Biochemist: Our target is a DUF1905 domain-containing protein, and the binder is a nanobody.

Target sequence: MAQKIIAKIRTKLQIGTGKGAWTYIVWDGVADAFGTRQPVKVRGKIDGQLFENSFLPVKDGTHLLGVNAKTRKAIKKEAGDEVSVEIYERI

Starting nanobody: EVQLVESGGGVVQPGRSLRLSCAASGFTFSDYTMHWVRQAPGKGLEWIGNINSDGNTNYNPSLKSLVTISRDDSTNTLYLQMNSLRAEDTAIYYCARDEEPGDDGDPDIHSWGKGTLVTVSS

Here is the predicted structure of the unmutated complex.
């Protein structure tokens, strides 16, 4: 069955500063898509790779979503690279 | 019973620094990733950052140069150092325990304390 797509995001992977820094994306569309600026856990795909993770609120309407090392290896991308993210559902 | 008790809040002048503490009990503190979050009056939650069991930290990109998270596993205490405080840093600050094992950027925050109020005012 085809999955319903709530949102499509095209953005660059970013990395924080410091030892052990996460690689992540930022997105300002969580409030429009889900009606909240609170944390939102979602299921989706990043460049076709399935993921579940939480958007964390970081600044007025902007959220951060981590992209772990396993996912980065599977899609063969790192900070600075563009990814296509599809959001299927809030969980 | 998991208990998290924040302290160190108060009224401070802009430009000053403040260190908050979070006393943890009722679980093996050293095994858990711990978070700081805050809520300004009339606003939603804002994630500040975390520190995992290995001592590695991740920060809200808008705050990364202004805050430092540390932990002392021998005293079951989590710390938040805040520098160059601004009026927009006025908020209730909460520490929280991550329910998800590991630190792969997939936090699950369900347990937090009562918070400690920081008011930044002249």
């Amino acid at each position: 069955m085809a999955q319903k797509i709530i949102a499509k995001i095209r953005t660059k992977l970013q990395i924080g500063t410091g030892k052990g820094a996460w690689t992540y994306i930022v997105w300002d569309g969580v409030a429009d898509a889900f009606g909240t600026r609170q944390p939102v856990k979602v299921r989706g795909k990043i460049d076709g790779q399935l993921f579940e993770n939480s958007f964390l609120p970081v600044k007025d309407g902007t959220h951060l979503l981590g992209v772990n090392a396993k996912t980065r290896k599977a899609i063969k991308k790192e900070a600075g690279d563009e990814v296509s993210v599809e959001i299927y559902e809030r969980i | 019973e998991v208990q998290l008790v924040e302290s160190g809040g108060g009224v401070v002048q802009p430009g000053r620094s403040l260190r908050l503490s979070c006393a943890a009990s009722g679980f093996t503190f050293s095994d858990y990733t711990m978070h700081w979050v805050r809520q300004a009056p009339g606003k939603g939650l804002e994630w500040i950052g975390n520190i995992n069991s290995d001592g590695n930290t991740n920060y809200n990109p808008s705050l990364k140069s202004l805050v430092t998270i540390s932990r002392d596993d021998s005293t079951n205490t989590l710390y938040l150092q805040m520098n160059s405080l601004r009026a927009e840093d006025t908020a209730i600050y909460y520490c929280a325990r991550d329910e998800e094992p590991g630190d792969d950027g997939d936090p699950d925050i369900h347990s937090w304390g009562k918070g400690t109020l920081v008011t930044v005012s002249s």

What is the site like?

Structural biologist: It spans several strands, including target Lys41 and much of the stretch from Glu52 to Lys59, and loops carrying Trp22 and Asn68. The nanobody meets it with CDR2, CDR3 and framework residues. Numbering is sequential along each chain, not by an antibody scheme. Every structure and binding outcome here is predicted rather than measured.

Biochemist: Call the best design so far the template. What does D106S+P107I do to it?

Structural biologist: In CDR3, Asp106 grazes target Glu52 and Asn53, and Pro107 rests on target Leu56. The pair is predicted to impair binding severely. No reliable pose emerges, so there are no new contacts to explain why.

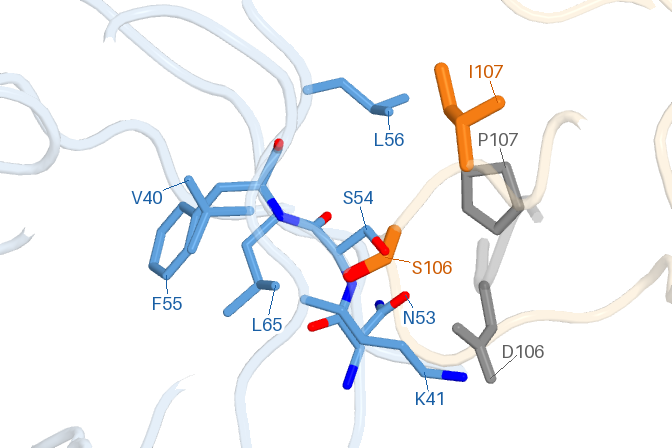
P107I+D106S laid onto the template's pose, with old side chains gray, new ones orange, and target residues, including Asn53, Ser54 and Leu56, blue. These views use one predicted model apiece and draw its polar contacts as dashes; the text counts only contacts that most of the models share.

Biochemist: What about F29L+N56T+I109F, one mutation in each CDR?

Structural biologist: Asn56 lies against target Lys19, while binder Phe29 and Ile109 make no lasting contact. Predicted binding is greatly reduced, and the mutant cannot be placed with confidence. A disturbed Lys19 contact or altered loop shapes could be responsible.

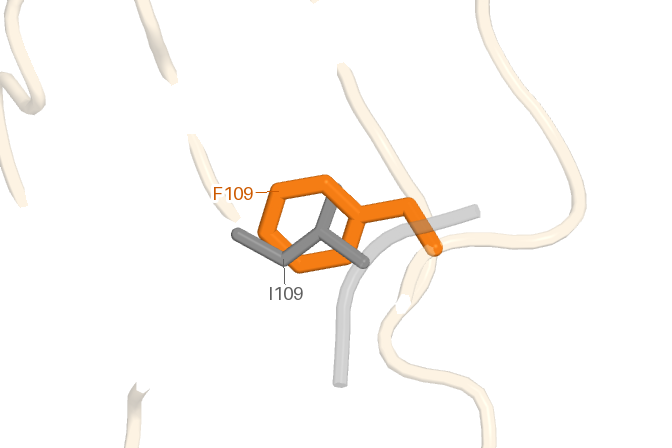
I109F laid onto the template's pose, with no target residue close enough to draw.

Biochemist: And G105D+D106S?

Structural biologist: The Gly105 backbone hydrogen-bonds to target Asn53, which Asp106 only brushes, along with Glu52. Predicted binding is reduced. The pose is uncertain, and this mutant cannot separate the two mutations.

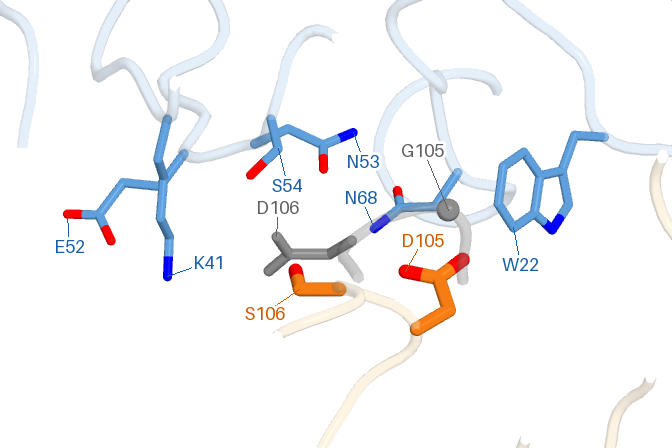
G105D+D106S on the template's pose, near target Trp22, Glu52, Asn53 and Asn68.

Biochemist: How does G105D+P107I fare?

Structural biologist: This replaces the glycine bonded to target Asn53 and the proline on target Leu56. Predicted binding is essentially unchanged, so the template stays. Asp105 keeps the backbone bond and meets target Asn68. Ile107 lies against target Trp22, Ser54 and Leu56, its backbone bonding to Asn53 and Ser54, and binder Asp108 gains a salt bridge to target Lys41. However, binder Asp103 leaves target Trp22 and binder Pro61 leaves target Val58, so gains and losses may cancel.

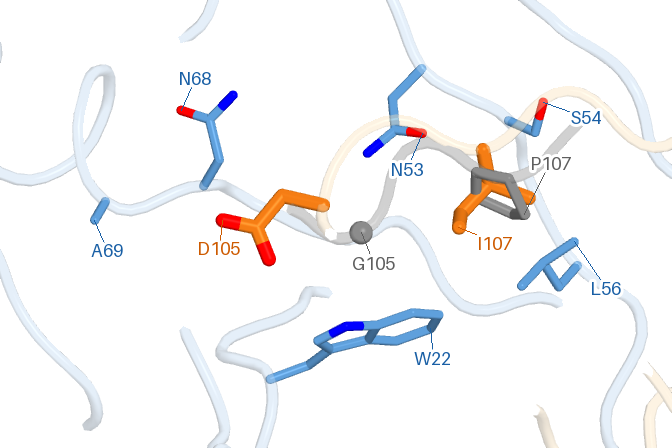
P107I+G105D with target Trp22, Asn53, Ser54, Leu56 and Asn68.

Biochemist: What does G105D do alone?

Structural biologist: Only the glycine bonded to target Asn53 changes, and predicted binding is sharply reduced, with no dependable pose. Comparison with the previous mutant suggests that Ile107 compensates for Asp105. Perhaps the loop needs glycine's flexibility while a rigid proline occupies position 107.

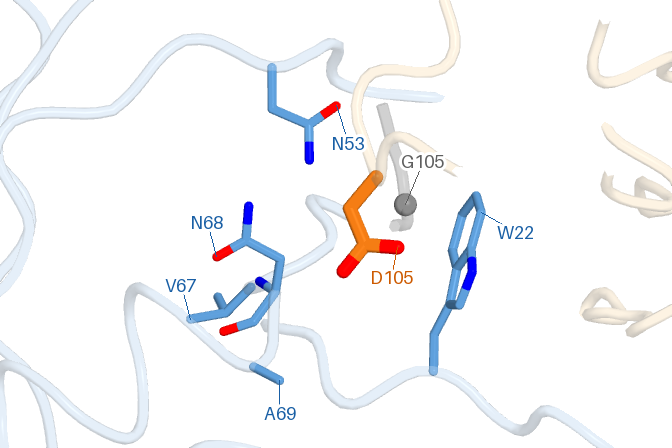
G105D with target Trp22, Asn53 and Asn68.

Biochemist: And D106S alone?

Structural biologist: Asp106 only skims target Glu52 and Asn53. Serine is predicted to impair binding and leaves the placement uncertain. Such faint contacts don't explain that, though aspartate may help shape this version of the loop.

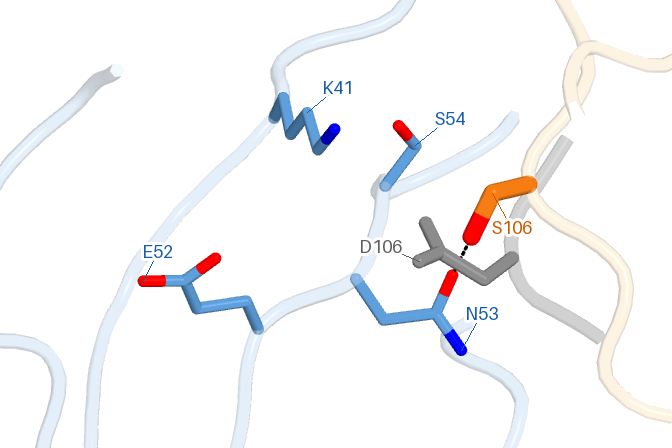
D106S with target Lys41, Glu52, Asn53 and Ser54.

Biochemist: What happens with N56S+T57A+G105D?

Structural biologist: Asn56 touches target Lys19, Thr57 has no regular partner, and Gly105 bonds to target Asn53. The combination is predicted to impair binding heavily, and no convincing complex appears. G105D does similar damage alone, so we learn little about the CDR2 mutations.

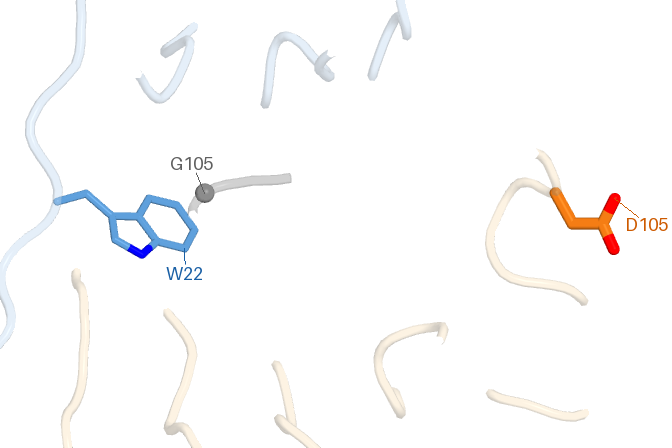
G105D laid onto the template's pose, beside target Trp22.

Biochemist: And T33D+G102D+G105D?

Structural biologist: Thr33 in CDR1 and Gly102 in CDR3 lack steady contacts, while Gly105 has its bond to target Asn53. Predicted binding is much reduced, again without a trustworthy pose. G105D may be explanation enough, although the added negative charge could also distort the loops.

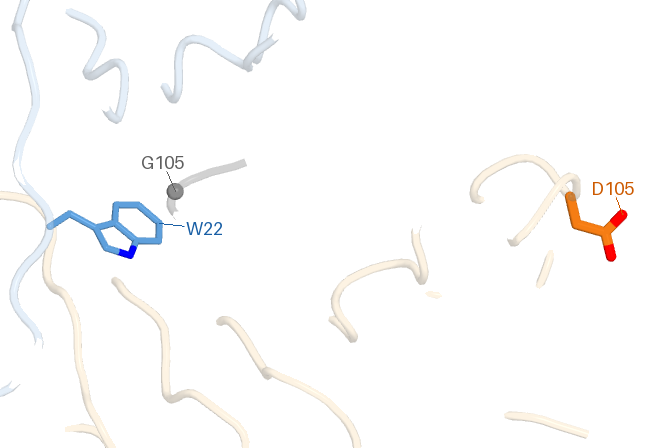
G105D from this mutant, overlaid on the template's pose near target Trp22.

Biochemist: What about T57W?

Structural biologist: Thr57, in CDR2, has no persistent contact with the target. Tryptophan is predicted to improve binding, and this mutant becomes the template. Trp57 settles against target Gly18 and forms a backbone-to-backbone hydrogen bond with target Lys19. Glycine leaves the backbone exposed, so a broad ring can probably lie there and steady the pairing of the chains.

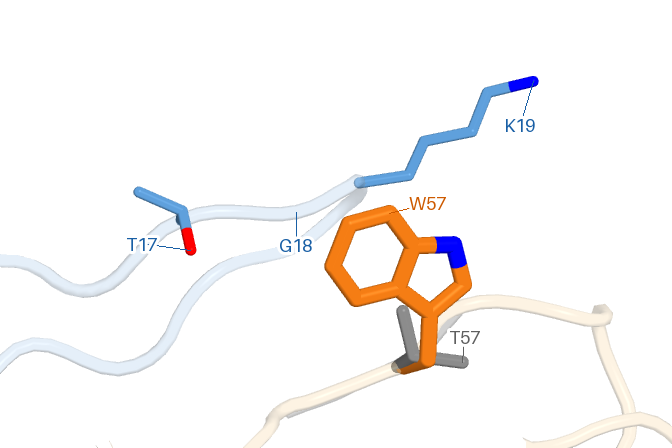
T57W with target Thr17, Gly18 and Lys19.

Biochemist: With Trp57 in place, what does D106E+P107I do?

Structural biologist: Here Asp106 brushes target Asn53 and Asn68, and Pro107 sits on target Trp22 and Leu56. Predicted binding is greatly improved, and both mutations join the template. Glu106 reaches target Lys41 for a salt bridge, though it also lies against the like-charged target Glu52. Ile107 covers target Trp22, Ser54 and Leu56, with backbone hydrogen bonds to Asn53 and Ser54.

Unlike proline, isoleucine has a backbone NH to offer a strand, and its branched hydrocarbon suits that nonpolar patch. This plausibly helps, but the gain belongs to the pair.

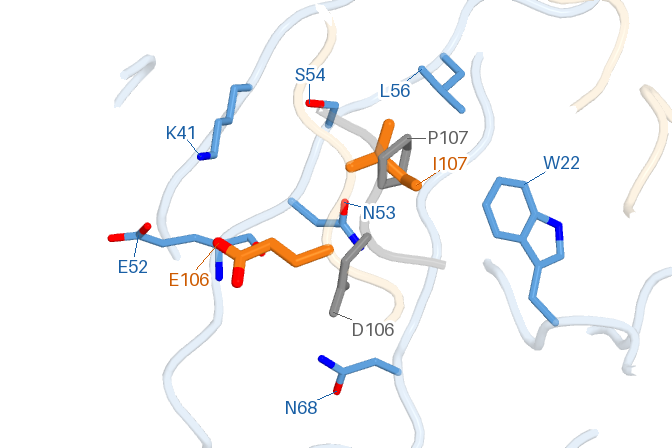
P107I+D106E with target Trp22, Lys41, Glu52, Asn53, Ser54 and Leu56.

Biochemist: How about W57E+E106H?

Structural biologist: Trp57 lies on target Gly18 and Lys19, and Glu106 pairs with target Lys41. These mutations are predicted to impair binding strongly. Glu57 hardly reaches Lys19 and loses the backbone bond, while His106 trades the salt bridge for a hydrogen bond to the backbone of target Glu52. Losing the ring probably matters, given its earlier benefit, but histidine may contribute.

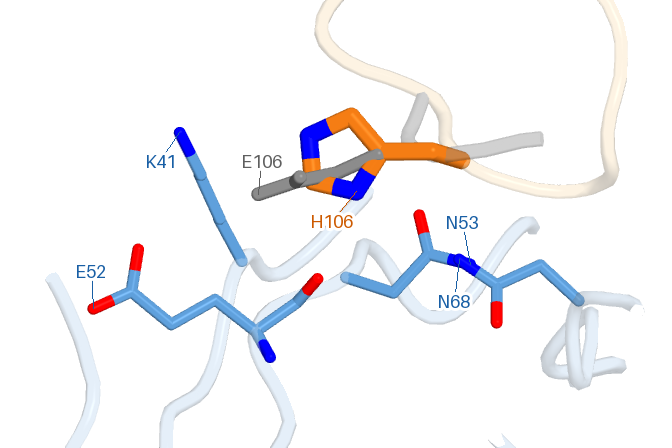
E106H with target Lys41, Glu52, Asn53 and Asn68.

Biochemist: And N56S+I107G+D108S?

Structural biologist: Asn56 contacts target Lys19 and Gly20, Ile107 covers the target's Trp22 and Leu56 patch, and Asp108 forms a salt bridge with target Lys41. Predicted binding is far weaker. Ser56 and Gly107 keep only glancing contacts, and Ser108 hydrogen-bonds to target Ser54. Binder Glu99 now pairs with Lys41 and binder Ile109 meets Leu56, but these apparently cannot replace the lost packing and backbone bonds.

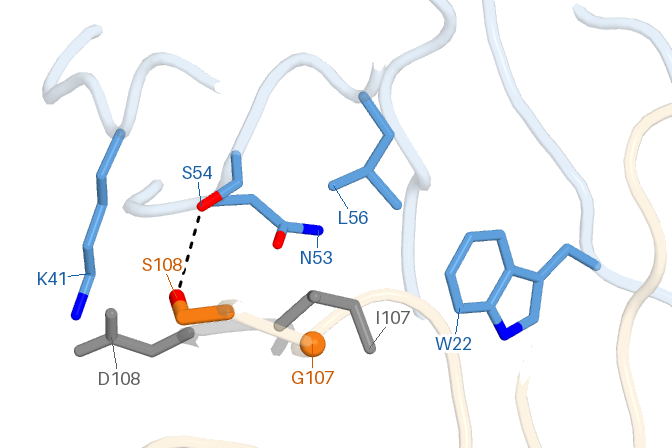
I107G+D108S with target Trp22, Lys41, Ser54 and Leu56.

Biochemist: What does G105M+I107M give?

Structural biologist: Gly105 bonds to target Asn53, and Ile107 holds both that strand and the nonpolar patch. Predicted binding is steeply reduced. Met105 keeps its backbone bond and takes over target Trp22 and Leu56, while Met107 loses its strand bonds and only skims target Pro39 and Leu56. Covering the patch seems insufficient when position 107 leaves the strand.

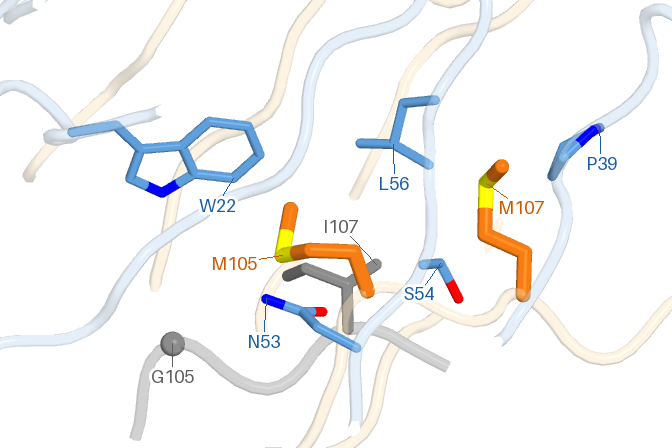
I107M+G105M, with the template laid onto the mutant's pose, near target Trp22, Pro39, Asn53 and Leu56.

Biochemist: And G105L+E106K+I107T?

Structural biologist: Gly105 bonds to target Asn53, Glu106 pairs with target Lys41, and Ile107 rests on target Trp22, Ser54 and Leu56. The trio is predicted to impair binding greatly. Leu105 touches target Trp22 and Asn68, Lys106 makes no salt bridge, and Thr107 keeps the backbone bonds but no longer packs against Ser54. A positive charge near Lys41, a more polar residue on the patch, or bulk at 105 could each be costly.

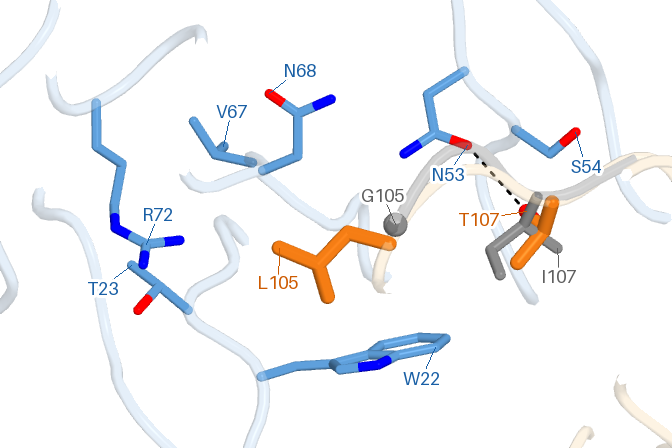
I107T+G105L with target Trp22, Asn53, Ser54 and Asn68.

Biochemist: What about D54K+G105D+E106S?

Structural biologist: Binder Asp54, in CDR2, has no steady contact. Gly105 bonds to target Asn53, and Glu106 sits by target Lys41 and Glu52. Predicted binding is improved, and all three enter the template. Lys54 still has no partner. Asp105 nestles against target Asn68 and bonds to it through the backbone, Ser106 hydrogen-bonds to the backbone of Glu52, and binder Asp104 gains packing and a hydrogen bond with target Trp22.

Relieving repulsion from Glu52 may repay the lost salt bridge, though no mutation is isolated. Asp105 and Ser106 each impair predicted binding in the starting design, so context, possibly Ile107, seems to matter.

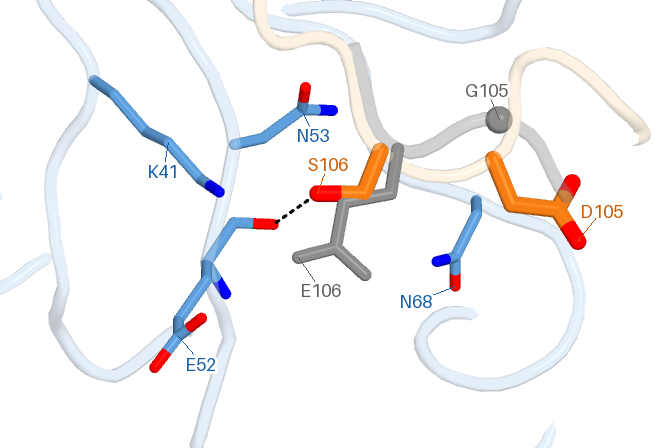
E106S+G105D with target Lys41, Glu52, Asn53 and Asn68.

Biochemist: From there, what does W57T+S106N+I107P do?

Structural biologist: Trp57 lies along target Gly18 and Lys19, Ser106 bonds to target Glu52, and Ile107 holds the strand and patch. Predicted binding is drastically reduced, with no credible pose. Restoring threonine and proline removes the ring and a backbone NH, a likely cause, while the effect of Asn106 is unknown.

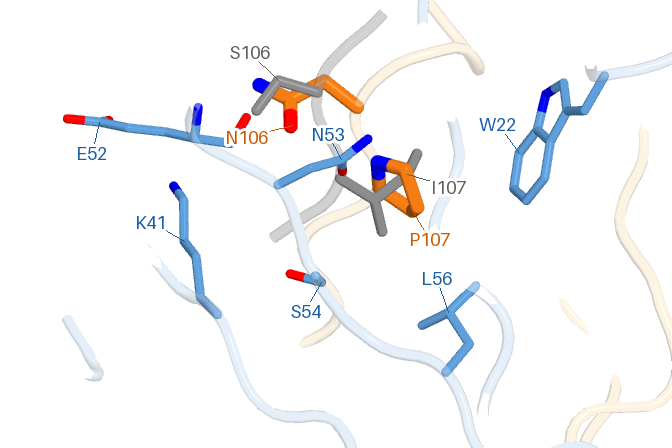
I107P+S106N with target Trp22, Glu52, Asn53, Ser54 and Leu56.

Biochemist: And N58G+S106T+I107L?

Structural biologist: Asn58, in CDR2, touches target Ala21 and Trp22 and bonds to the latter's backbone. Ser106 bonds to target Glu52, and Ile107 covers target Trp22, Ser54 and Leu56. This mutant is predicted to impair binding severely, and its placement is unresolved. Removing the Asn58 side chain may cost an anchor, but the subtler CDR3 mutations could matter too.

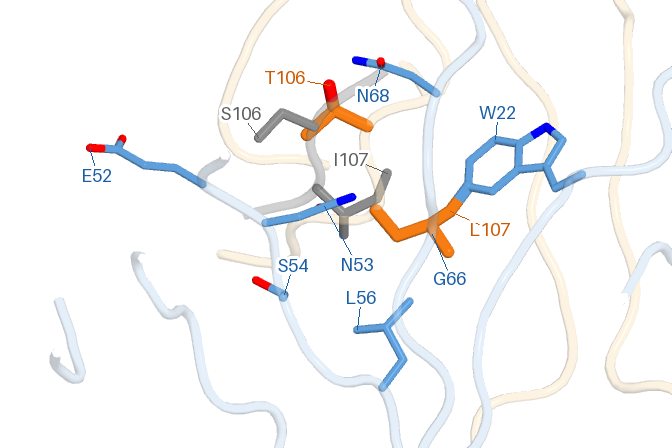
I107L+S106T with target Trp22, Glu52, Ser54 and Leu56.

Biochemist: What does S106G do?

Structural biologist: Ser106 hydrogen-bonds to the backbone of target Glu52. With glycine, predicted binding is reduced. Gly106 only grazes target Glu52 and Asn53, binder Asp104 lets go of target Trp22, and binder Asp105 loses its bond to target Asn68. The serine probably helps hold its neighbours in position.

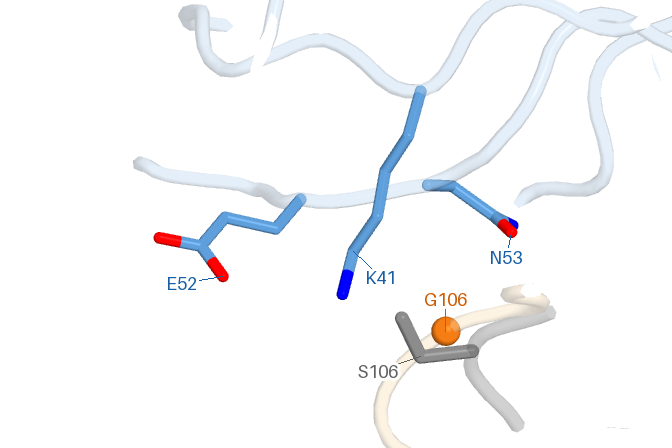
S106G with target Lys41, Glu52 and Asn53.

Biochemist: Which design comes out best overall?

Structural biologist: The template carrying D54K+T57W+G105D+D106S+P107I, whose predicted binding is greatly improved over the start, with a confidently modelled interface.

Its sequence: EVQLVESGGGVVQPGRSLRLSCAASGFTFSDYTMHWVRQAPGKGLEWIGNINSKGNWNYNPSLKSLVTISRDDSTNTLYLQMNSLRAEDTAIYYCARDEEPGDDDSIDIHSWGKGTLVTVSS

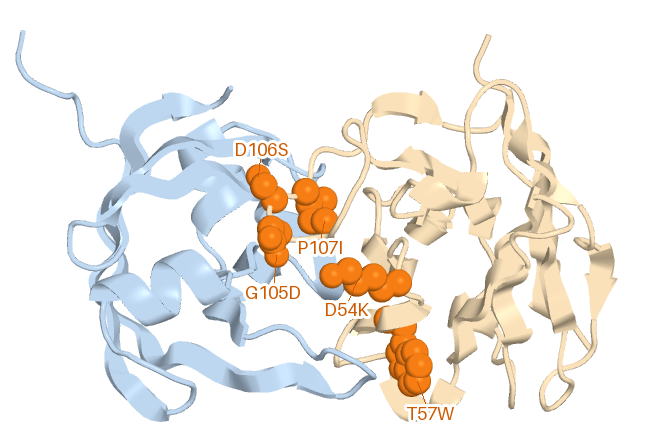
The whole final complex, with the target pale blue, the binder pale orange and side chains that differ from the start as orange spheres.

Biochemist: So what does this target want from a binder?

Structural biologist: The predictions favor a CDR3 that bonds to the target strand at Asn53 and Ser54 while covering target Trp22 and Leu56. Isoleucine at binder position 107 does both. Around it, they favor polar partners: Asp104 for target Trp22, Asp105 for target Asn68, a small hydrogen-bonding serine at 106 for the target Glu52 backbone, and acidic Asp108 for target Lys41.

In CDR2, they favor tryptophan's broad ring at 57 against target Gly18 and Lys19, flanked by binder Asn56 and Asn58. Framework Trp47, Asn60, Pro61 and Ser62 also carry the modelled interface, although no mutant tests them.

They argue against glycine at 106, and against Asp105 or Ser106 while proline remains at 107. Mutants that replace Trp57 or Ile107 all have much weaker predicted binding, even with leucine or methionine at 107. Each carries other mutations too, but keeping those two residues is the best-supported choice.